Shaping a minibinder for 5-formyltetrahydrofolate cyclo-ligase

A phenylalanine on a target loop is the landmark of this site, with side chains from several binder helices gathered around it. The target is 5-formyltetrahydrofolate cyclo-ligase from Pediococcus argentinicus, and the binder is a helical protein of 67 residues.

Target sequence: MNKKDFRVKQISALKEFSTDNRKMESKQILDSLFQSESWKSAQTVATTLSDDLEFDTKPVIQQAQLENKTIVVPRTTIAGRKMFFNALTANTRLERTKFGILEPVGEDTVEPEQIDLIVVPGLGFETKTGFRVGFGAGYYDRYLADYNGKTVGLALTPQLLEKPEWPVDGFDIDLEQIISKDGVVYEK

Starting binder: MTEEEKKLFASFIEAVKNGADDKELQAKFKEIRSSGKLLVNFKEFAVKNLDEDDEDASLIFFYFNKI

This is the structural model for those sequences.
């Protein structure tokens, strides 16, 4: 199956995954994450906002704030398909991008070496190798090539795969951990 | 997804590719983001109809992980 067909399949599966199962699995996944050494030792955590399709990361942000961890969020430029992370603080300047989304701007880019843990989004996580597939364009794959800290995928049941159903290539990056409703199901 | 949704999604993608001004892009994308269901349908439409190597569409894919 090519990556495009796989992504369409996964979006369909996630659309059909019930709200009740999402809520139950999310609680179990978050409990496991917050008890993990990766979370406890992290001072700076990178994450995105996600919607109802992928894992909802709002509780990750809320818990980080309660524990006084620094949250960093992604930003891009058009020219290079390059991704950066900027810290969100009370003084962070925001501007509306081309699509009308508020994004942090300015000099507060956080270098990869300063990020202790990245919560990496995905449509699929392979539990024997740690590989993931996202929506496309390779933003996380390129960023993670130069990142040496900890990574974690938070996977609802439809996102878990025991074998790659997509062609893995030399640019795909594996994660350090994958956490499901059953706890840590992959660790590098 | 409905034919009206497909027309909205296609018009936004075309506007991005044609370099429409920011006000037009913002208005169309605000409509797409007006409900979670519509946004998820847009993600499905975009993955099906855009090539991941399409540089003109790269911003669309980036924003799938920000909203």
């Amino acid at each position: 199956m090519n990556k495009k067909d796989f992504r369409v399949k996964q979006i369909s599966a996630l659309k059909e995954f019930s709200t009740d199962n999402r809520k139950m699995e999310s609680k179990q996944i978050l409990d496991s994450l917050f008890q993990s050494e990766s979370w406890k030792s992290a001072q700076t955590v990178a994450t995105t906002l996600s919607d109802d399709l992928e894992f909802d990361t709002k509780p990750v942000i809320q818990q980080a704030q309660l524990e006084n961890k620094t949250i960093v969020v992604p930003r891009t430029t058009i020219a290079g398909r390059k991704m950066f992370f900027n810290a969100l603080t009370a003084n962070t300047r925001l501007e509306r991008t081309k699509f009308g989304i508020l994004e942090p701007v300015g000099e507060d880019t956080v270098e990869p070496e300063q990020i202790d843990l990245i919560v990496v989004p995905g449509l699929g996580f392979e539990t024997k190798t740690g590989f993931r597939v996202g929506f496309g364009a390779g933003y996380y794959d390129r960023y993670l090539a130069d990142y040496n800290g900890k990574t974690v995928g938070l996977a609802l049941t439809p996102q878990l795969l025991e074998k790659p159903e997509w062609p893995v290539d030399g640019f795909d990056i594996d994660l350090e951990q994958i956490i499901s409703k059953d706890g840590v199901v992959y660790e590098k | 997804m409905t034919e009206e949704e497909k027309k909205l999604f296609a018009s936004f993608i075309e506007a991005v590719k044609n370099g429409a001004d920011d006000k037009e892009l913002q208005a169309k994308f605000k409509e797409i983001r007006s409900s979670g269901k519509l946004l998820v349908n847009f993600k499905e439409f975009a993955v099906k109809n855009l090539d991941e190597d399409d540089e003109d569409a790269s911003l669309i894919f980036f924003y799938f992980n920000k909203i």

The structures here are computed rather than measured, so read every effect on binding as a prediction. Each round alters the baseline, the best design so far. Substituted residues belong to the binder, and the partners they touch, including the landmark Phe99, belong to the target.

1. Q: Leu25 and Gln26 in helix 2 and Leu59 in helix 4 all touch target Phe99. Leu25 also meets Lys98, while Gln26 contacts Gly100 and hydrogen-bonds to the Thr97 backbone. Is Leu25→Asn + Gln26→Asn + Leu59→Asn bad news for binding?

A: Yes, predicted binding suffers, and the starting design remains the baseline. The variant cannot be placed reliably on the target. Short, polar side chains probably cover the aromatic ring poorly, though no single substitution can be blamed.

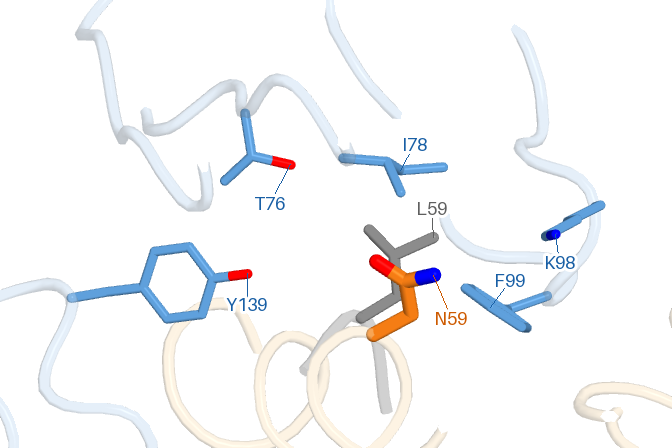
Leu59→Asn near Lys98 and Phe99, with the old side chain gray, the new one orange and target residues blue. Only one of the repeated predictions is pictured each time, with dashes for its possible hydrogen bonds; a bond that most other predictions lack is treated as absent in the text.

2. Q: Lys66 in helix 4 touches target Glu103 and hydrogen-bonds to the Pro74 backbone. The terminal Ile67 only grazes Leu49, Ser50, Asp51 and Ile101. Does Lys66→Gln + Ile67→Phe impair binding?

A: No, it improves predicted binding, and both substitutions enter the baseline. Gln66 rests against Pro74 and Phe67 against Ile101, while binder Tyr63 loses its packing with Thr97. The larger ring may turn a glancing contact into a useful hydrophobic one, but the pair shares the credit.

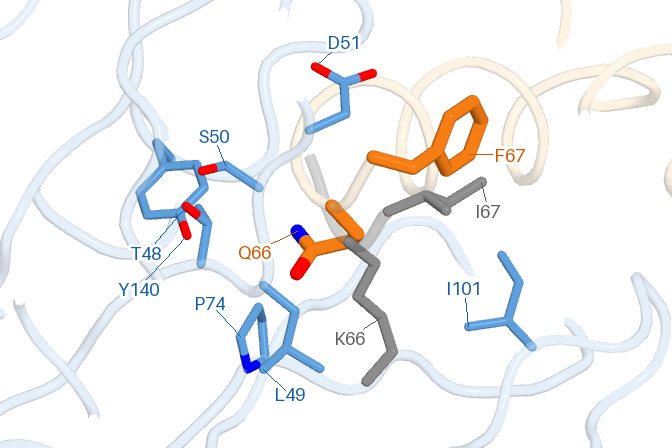
Lys66→Gln + Ile67→Phe with target Leu49, Pro74 and Ile101.

3. Q: Binder Asp51, in the loop between helices 3 and 4, has no lasting contact with the target. Is Asp51→Tyr deleterious?

A: Yes, it is predicted to be strongly deleterious and is dropped. No dependable bound arrangement emerges. Direct contacts do not explain this; the aspartate may help shape the binder's own loop.

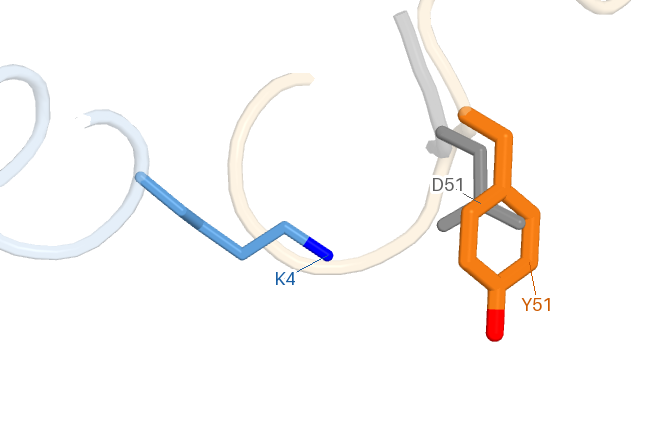
Asp51→Tyr with target Lys4.

4. Q: Asp22 in helix 2 lies against target Lys98. Would Asp22→Glu make the binder better?

A: Probably not; predicted binding looks essentially unchanged, so Asp22 stays. Glu22 touches the same lysine. Elsewhere, binder Asn65 gains a hydrogen bond to Glu54 and binder Tyr63 loses one to Thr97, among other small shifts. Either acid seems to suit this positively charged neighbor.

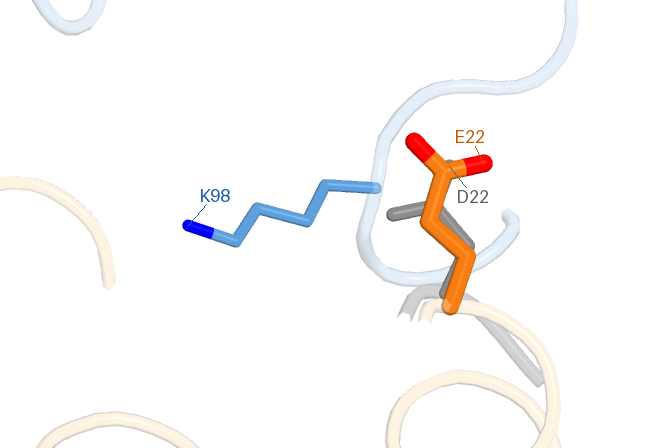
Asp22→Glu beside target Lys98.

5. Q: Asp22 contacts target Lys98, and Leu50, in the loop after helix 3, just brushes Lys4. Should Asp22→Asn + Leu50→Phe be a priority to make?

A: No, deprioritize it; predicted binding falls steeply, and the baseline holds. The variant's position on the target is uncertain. Removing a negative charge beside Lys98 could cost attraction, or the ring could disturb the binder's loop. This round cannot separate the two.

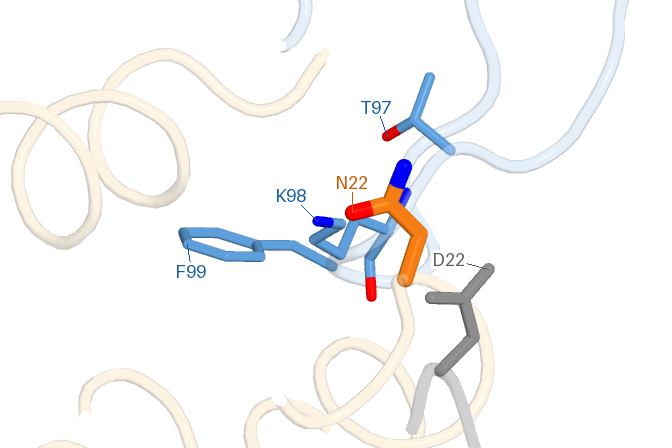
Asp22→Asn near target Thr97, Lys98 and Phe99, with the variant laid onto the earlier design's pose.

6. Q: Glu44 in helix 3 leans on target Ile11 and forms a salt bridge with Lys15. Where does the Glu44→Asp variant land relative to the baseline?

A: Far below it in predicted binding, so Glu44 stays. The model finds no convincing way to seat the variant. Aspartate keeps the charge but is one methylene shorter, which may prevent it from both covering Ile11 and reaching Lys15. It also favors helices less than glutamate does.

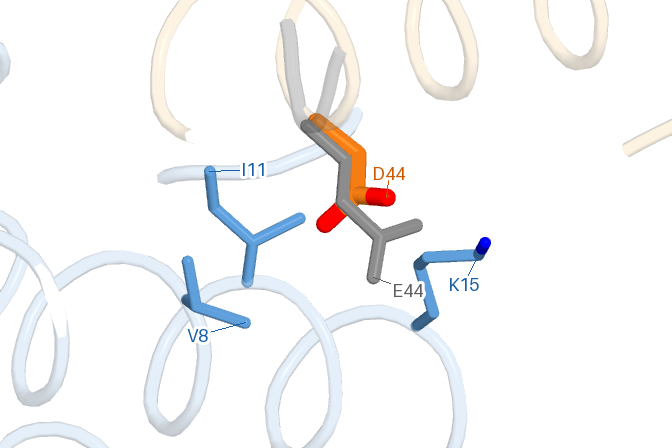
Glu44→Asp with target Val8, Ile11 and Lys15.

7. Q: Gln66, at the end of helix 4, rests against target Pro74. Is Gln66→Met bad news for binding?

A: No, the prediction is neutral news, and Gln66 is retained. Met66 touches Leu49, Pro74 and Glu103, and its backbone hydrogen-bonds to that of Leu49. The added contacts bring no clear benefit, suggesting that this position accepts either a polar or a nonpolar flexible chain.

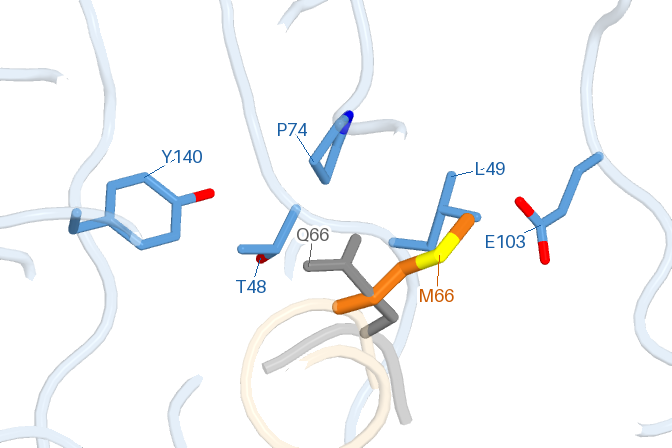
Gln66→Met with target Leu49, Pro74 and Glu103.

8. Q: Val16 in helix 1 and Ile60 in helix 4 both press against target Phe99. Does Val16→Pro + Ile60→Phe impair binding?

A: Yes, predicted binding is severely impaired, and neither substitution is kept. Pro16 loses steady contact, while Phe60 still meets Phe99. Binder Tyr63 also gives up its hydrogen bond to Thr97 and its contact with Glu103. Proline may distort helix 1, and the added ring may crowd the space around Phe99.

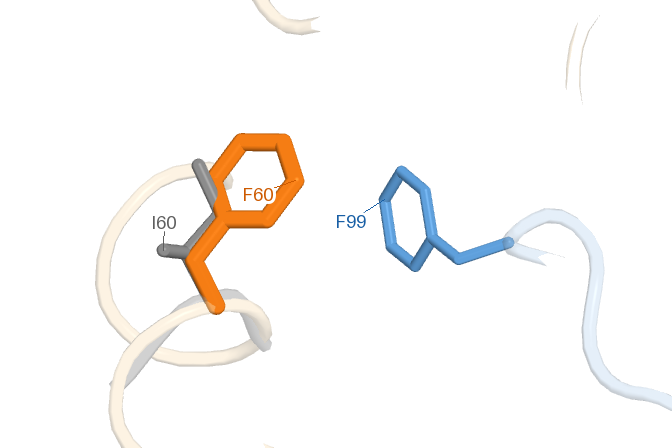
Ile60→Phe beside target Phe99.

9. Q: Gln26 hydrogen-bonds to the target's Thr97 backbone and touches Phe99 and Gly100. Phe29, also in helix 2, covers Phe99 and Ile101, and Ile60 meets Phe99. Is Gln26→Glu + Phe29→Val + Ile60→Gln deleterious?

A: Yes, the predicted loss is large, and the baseline stands. The binder shifts on the target: Glu26 touches only Lys98, Val29 keeps only Phe99, and Gln60 disengages. Binder Val16 also leaves Phe99. New salt bridges from binder Asp22 to Lys98 and binder Arg33 to target Asp51 apparently cannot repay the thinner hydrophobic cover.

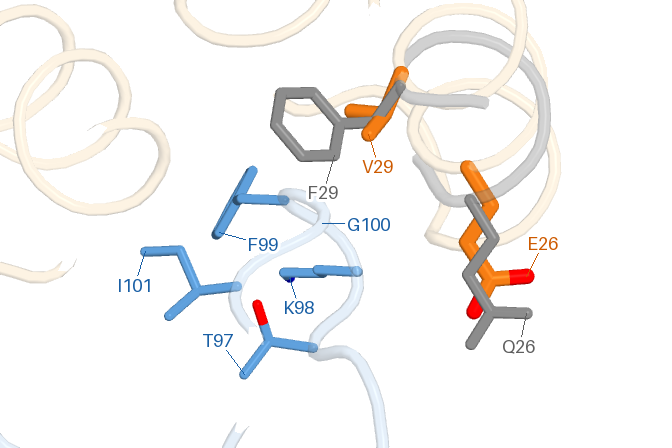
Gln26→Glu + Phe29→Val along the target segment from Thr97 to Ile101.

10. Q: Leu25 touches target Lys98. Lys48 in helix 3 lies against Val8 and hydrogen-bonds through its backbone to Lys4. Would Leu25→Trp + Lys48→Leu make the binder better?

A: Probably not; predicted binding looks much worse, and the pair is discarded. Leu48 preserves both contacts, and Trp25 reaches Phe99 as well as Lys98. However, binder Asp22 leaves Lys98, and binder Gln26 leaves Phe99 and Gly100. The bulky indole may displace its neighbors, although Leu48 could also contribute.

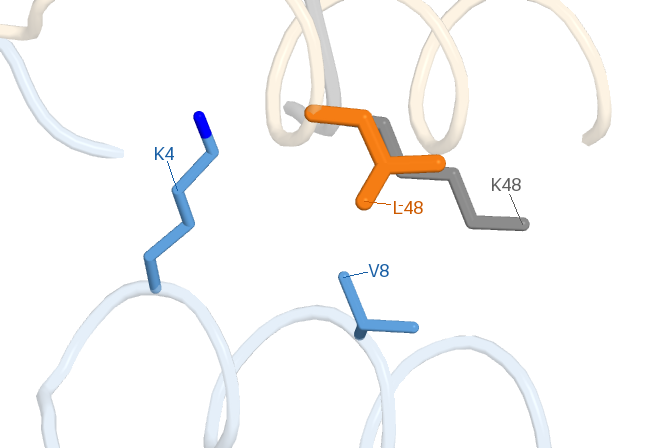
Lys48→Leu with target Lys4 and Val8.

11. Q: Gln26 bonds to the target's Thr97 backbone and touches Phe99 and Gly100. Phe62 in helix 4 nestles among Pro74, Arg75, Thr76, Met83 and Tyr139. Does Gln26→Leu + Phe62→Tyr deserve priority?

A: No, predicted binding drops sharply, so both original residues stay. The modeled complex is too uncertain to assign contacts. Leucine cannot make glutamine's side-chain hydrogen bond, and tyrosine's hydroxyl may not fit the pocket; either could be responsible.

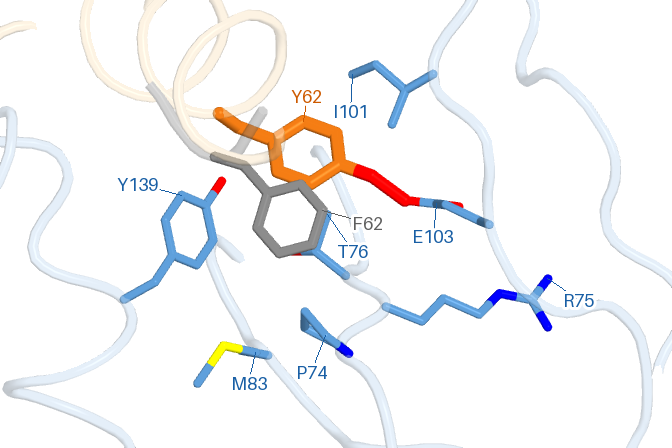
Phe62→Tyr among target Pro74, Arg75, Thr76, Met83 and Tyr139.

12. Q: Lys37 in helix 3 makes no steady target contact, while Phe64 in helix 4 rests on Phe135. Where does Lys37→Arg + Phe64→Met land relative to the baseline?

A: Above it in predicted binding, and it becomes the baseline. Arg37 remains unengaged, and Met64 keeps the Phe135 contact. Binder Asn65 gains a hydrogen bond to the Phe135 backbone, and binder Ser58 and Leu59 reach Gly80, though binder Phe61 leaves Phe135. Flexible methionine may let helix 4 settle better, but its effect is not isolated.

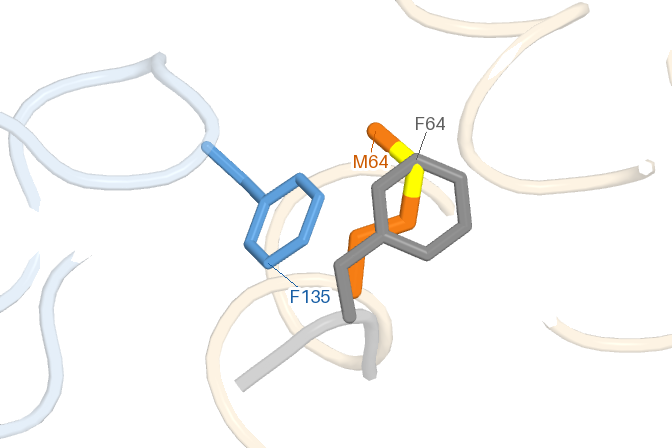
Phe64→Met against target Phe135.

13. Q: Phe12 in helix 1 touches target Phe99, Val47 in helix 3 meets Arg7 and Ile11, and Leu59 contacts Gly80, Lys98 and Phe99. Is Phe12→Arg + Val47→Tyr + Leu59→Phe bad news for binding?

A: Yes, predicted binding suffers badly, and all three are rejected. No trustworthy placement is found. Plausible causes include a charge in the hydrophobic cluster around Phe99 and large rings where smaller side chains fitted.

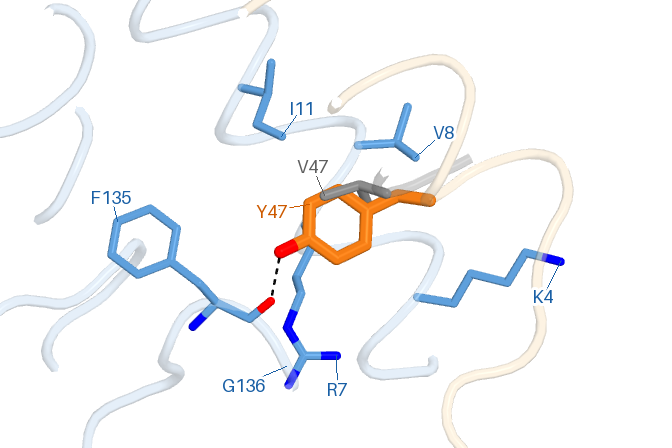
Val47→Tyr near target Arg7, Val8 and Ile11.

14. Q: Val40 in helix 3 touches target Lys15, Asp52 and Leu53. Does Val40→Leu impair binding?

A: No, it improves predicted binding and joins the baseline. Leu40 lies against Ile11, Leu14 and Lys15 on a target helix. Binder Arg33 gains contact with Ile101, while binder Val47 loses Ile11. This substitution stands alone and so earns the credit, probably because leucine extends into a hydrophobic patch that valine cannot reach.

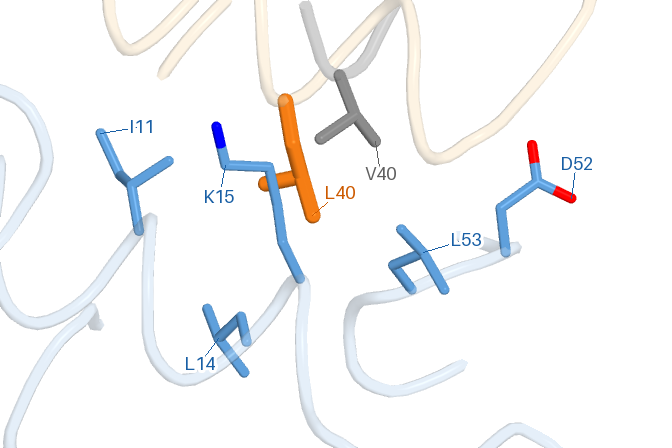
Val40→Leu with target Ile11, Leu14 and Lys15.

15. Q: Phe12 contacts target Phe99, and Gly36 in helix 3 skims Leu53. Ser58 in helix 4 touches Gly80 and hydrogen-bonds through its backbone to Tyr139. Is Phe12→Thr + Gly36→Lys + Ser58→Leu deleterious?

A: Yes, it is predicted to be deleterious and is set aside. Thr12 loses Phe99, as does binder Gln26. Lys36 forms a salt bridge with target Asp52 but sits near the like-charged Arg22. Leu58 keeps serine's contacts and adds Arg81. Lost packing and charge repulsion may outweigh these additions.

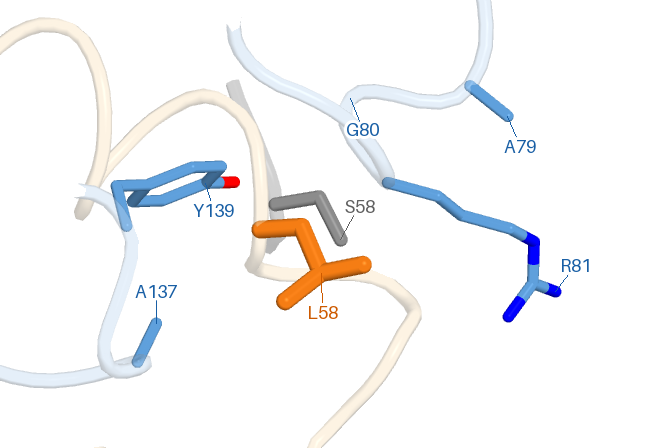
Ser58→Leu with target Gly80, Arg81 and Tyr139.

16. Q: Leu25 lies against target Lys98, and Ser58 meets Gly80 and bonds through its backbone to Tyr139. Would Leu25→Trp + Ser58→Phe make the binder better?

A: Probably not; it looks worse in the prediction, and the baseline is unchanged. Both keep their contacts, and Phe58 adds Arg81, but binder Glu55 loses its salt bridge to that arginine. The ring may intrude on the ion pair. Trp25 and bulky residues at 58 recur in poorer designs, though neither is tested alone.

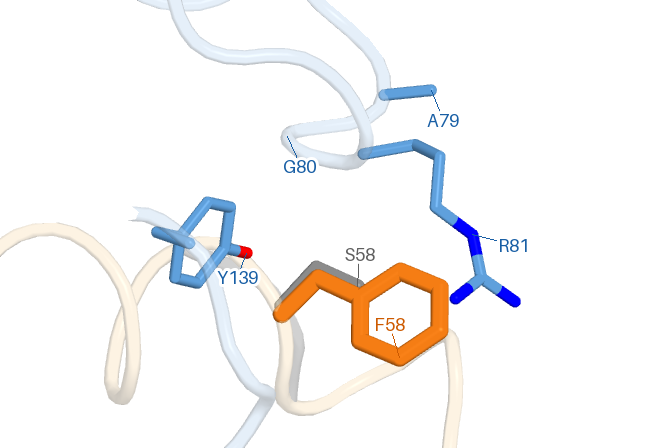
Ser58→Phe with target Gly80, Arg81 and Tyr139.

17. Q: Phe62 occupies the pocket formed by target Pro74, Arg75, Thr76, Met83 and Tyr139. Should Phe62→Trp be prioritized?

A: No, predicted binding falls, so Phe62 stays. Trp62 keeps these partners and adds a hydrogen bond to Glu103, but binder Leu59 loses Gly80 and Lys98, and binder Tyr63 loses Glu103. The pocket seems sized for phenylalanine, with a larger ring nudging helix 4 out of place.

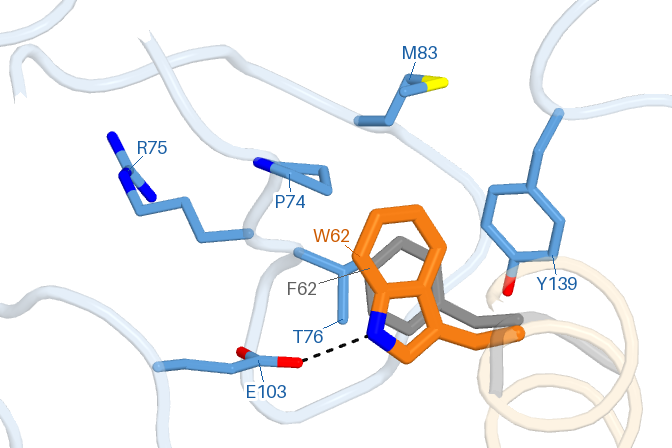
Phe62→Trp with target Pro74, Met83, Glu103 and Tyr139.

18. Q: Leu25 touches target Lys98. Lys43 in helix 3 rests on Phe135 and forms a salt bridge with Glu54, while Leu59 meets Gly80, Lys98 and Phe99. Where does Leu25→Ile + Lys43→Met + Leu59→Asp land relative to the baseline?

A: Above it in predicted binding, and all three are carried forward. Ile25 keeps Lys98, Met43 lies against Leu53 and Phe135, and Asp59 forms a salt bridge with Lys98 while still touching Phe99. Binder Arg33 pairs with target Asp52, though binder Glu55 leaves Arg81. Methionine plausibly suits its nonpolar neighbors and aspartate the lysine, but their shares are unknown.

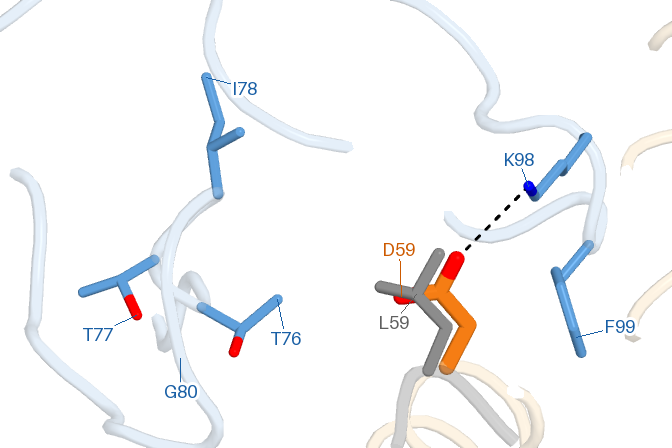
Leu59→Asp with target Gly80, Lys98 and Phe99.

The round 18 design is the best overall. It is predicted to bind far better than the start, with a confidently modeled interface, and carries Leu25→Ile + Lys37→Arg + Val40→Leu + Lys43→Met + Leu59→Asp + Phe64→Met + Lys66→Gln + Ile67→Phe.

Final binder: MTEEEKKLFASFIEAVKNGADDKEIQAKFKEIRSSGRLLLNFMEFAVKNLDEDDEDASDIFFYMNQF

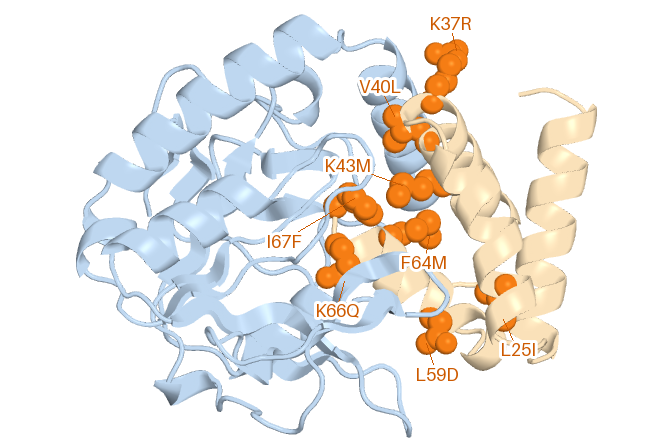
The whole final complex, with the target pale blue, the binder pale orange and side chains that differ from the start as orange spheres.

For this target, the predictions favor a hydrophobic cradle around Phe99, built from binder Phe12, Val16, Phe29, Ile60 and Tyr63, with acids at binder positions 22 and 59 beside target Lys98. They favor phenylalanine at binder position 62 for the pocket lined by Pro74, Met83 and Tyr139. Against the target helix bearing Ile11, Leu14 and Lys15, they prefer leucine at binder position 40 and the full reach of glutamate at 44. Binder methionines at 43 and 64 suit target Phe135, and binder Phe67 ends up against target Ser50, Asp52, Leu53 and Phe55, although these arrive with other substitutions.

The predictions argue most directly against shortening binder Glu44, enlarging Phe62 to tryptophan or replacing the loop residue Asp51 with tyrosine. Less certainly, they disfavor thinning the cradle, placing proline in helix 1, replacing binder Gln26, or adding bulk at binder positions 25 and 58. An extra contact appears to help only when the surrounding packing survives it.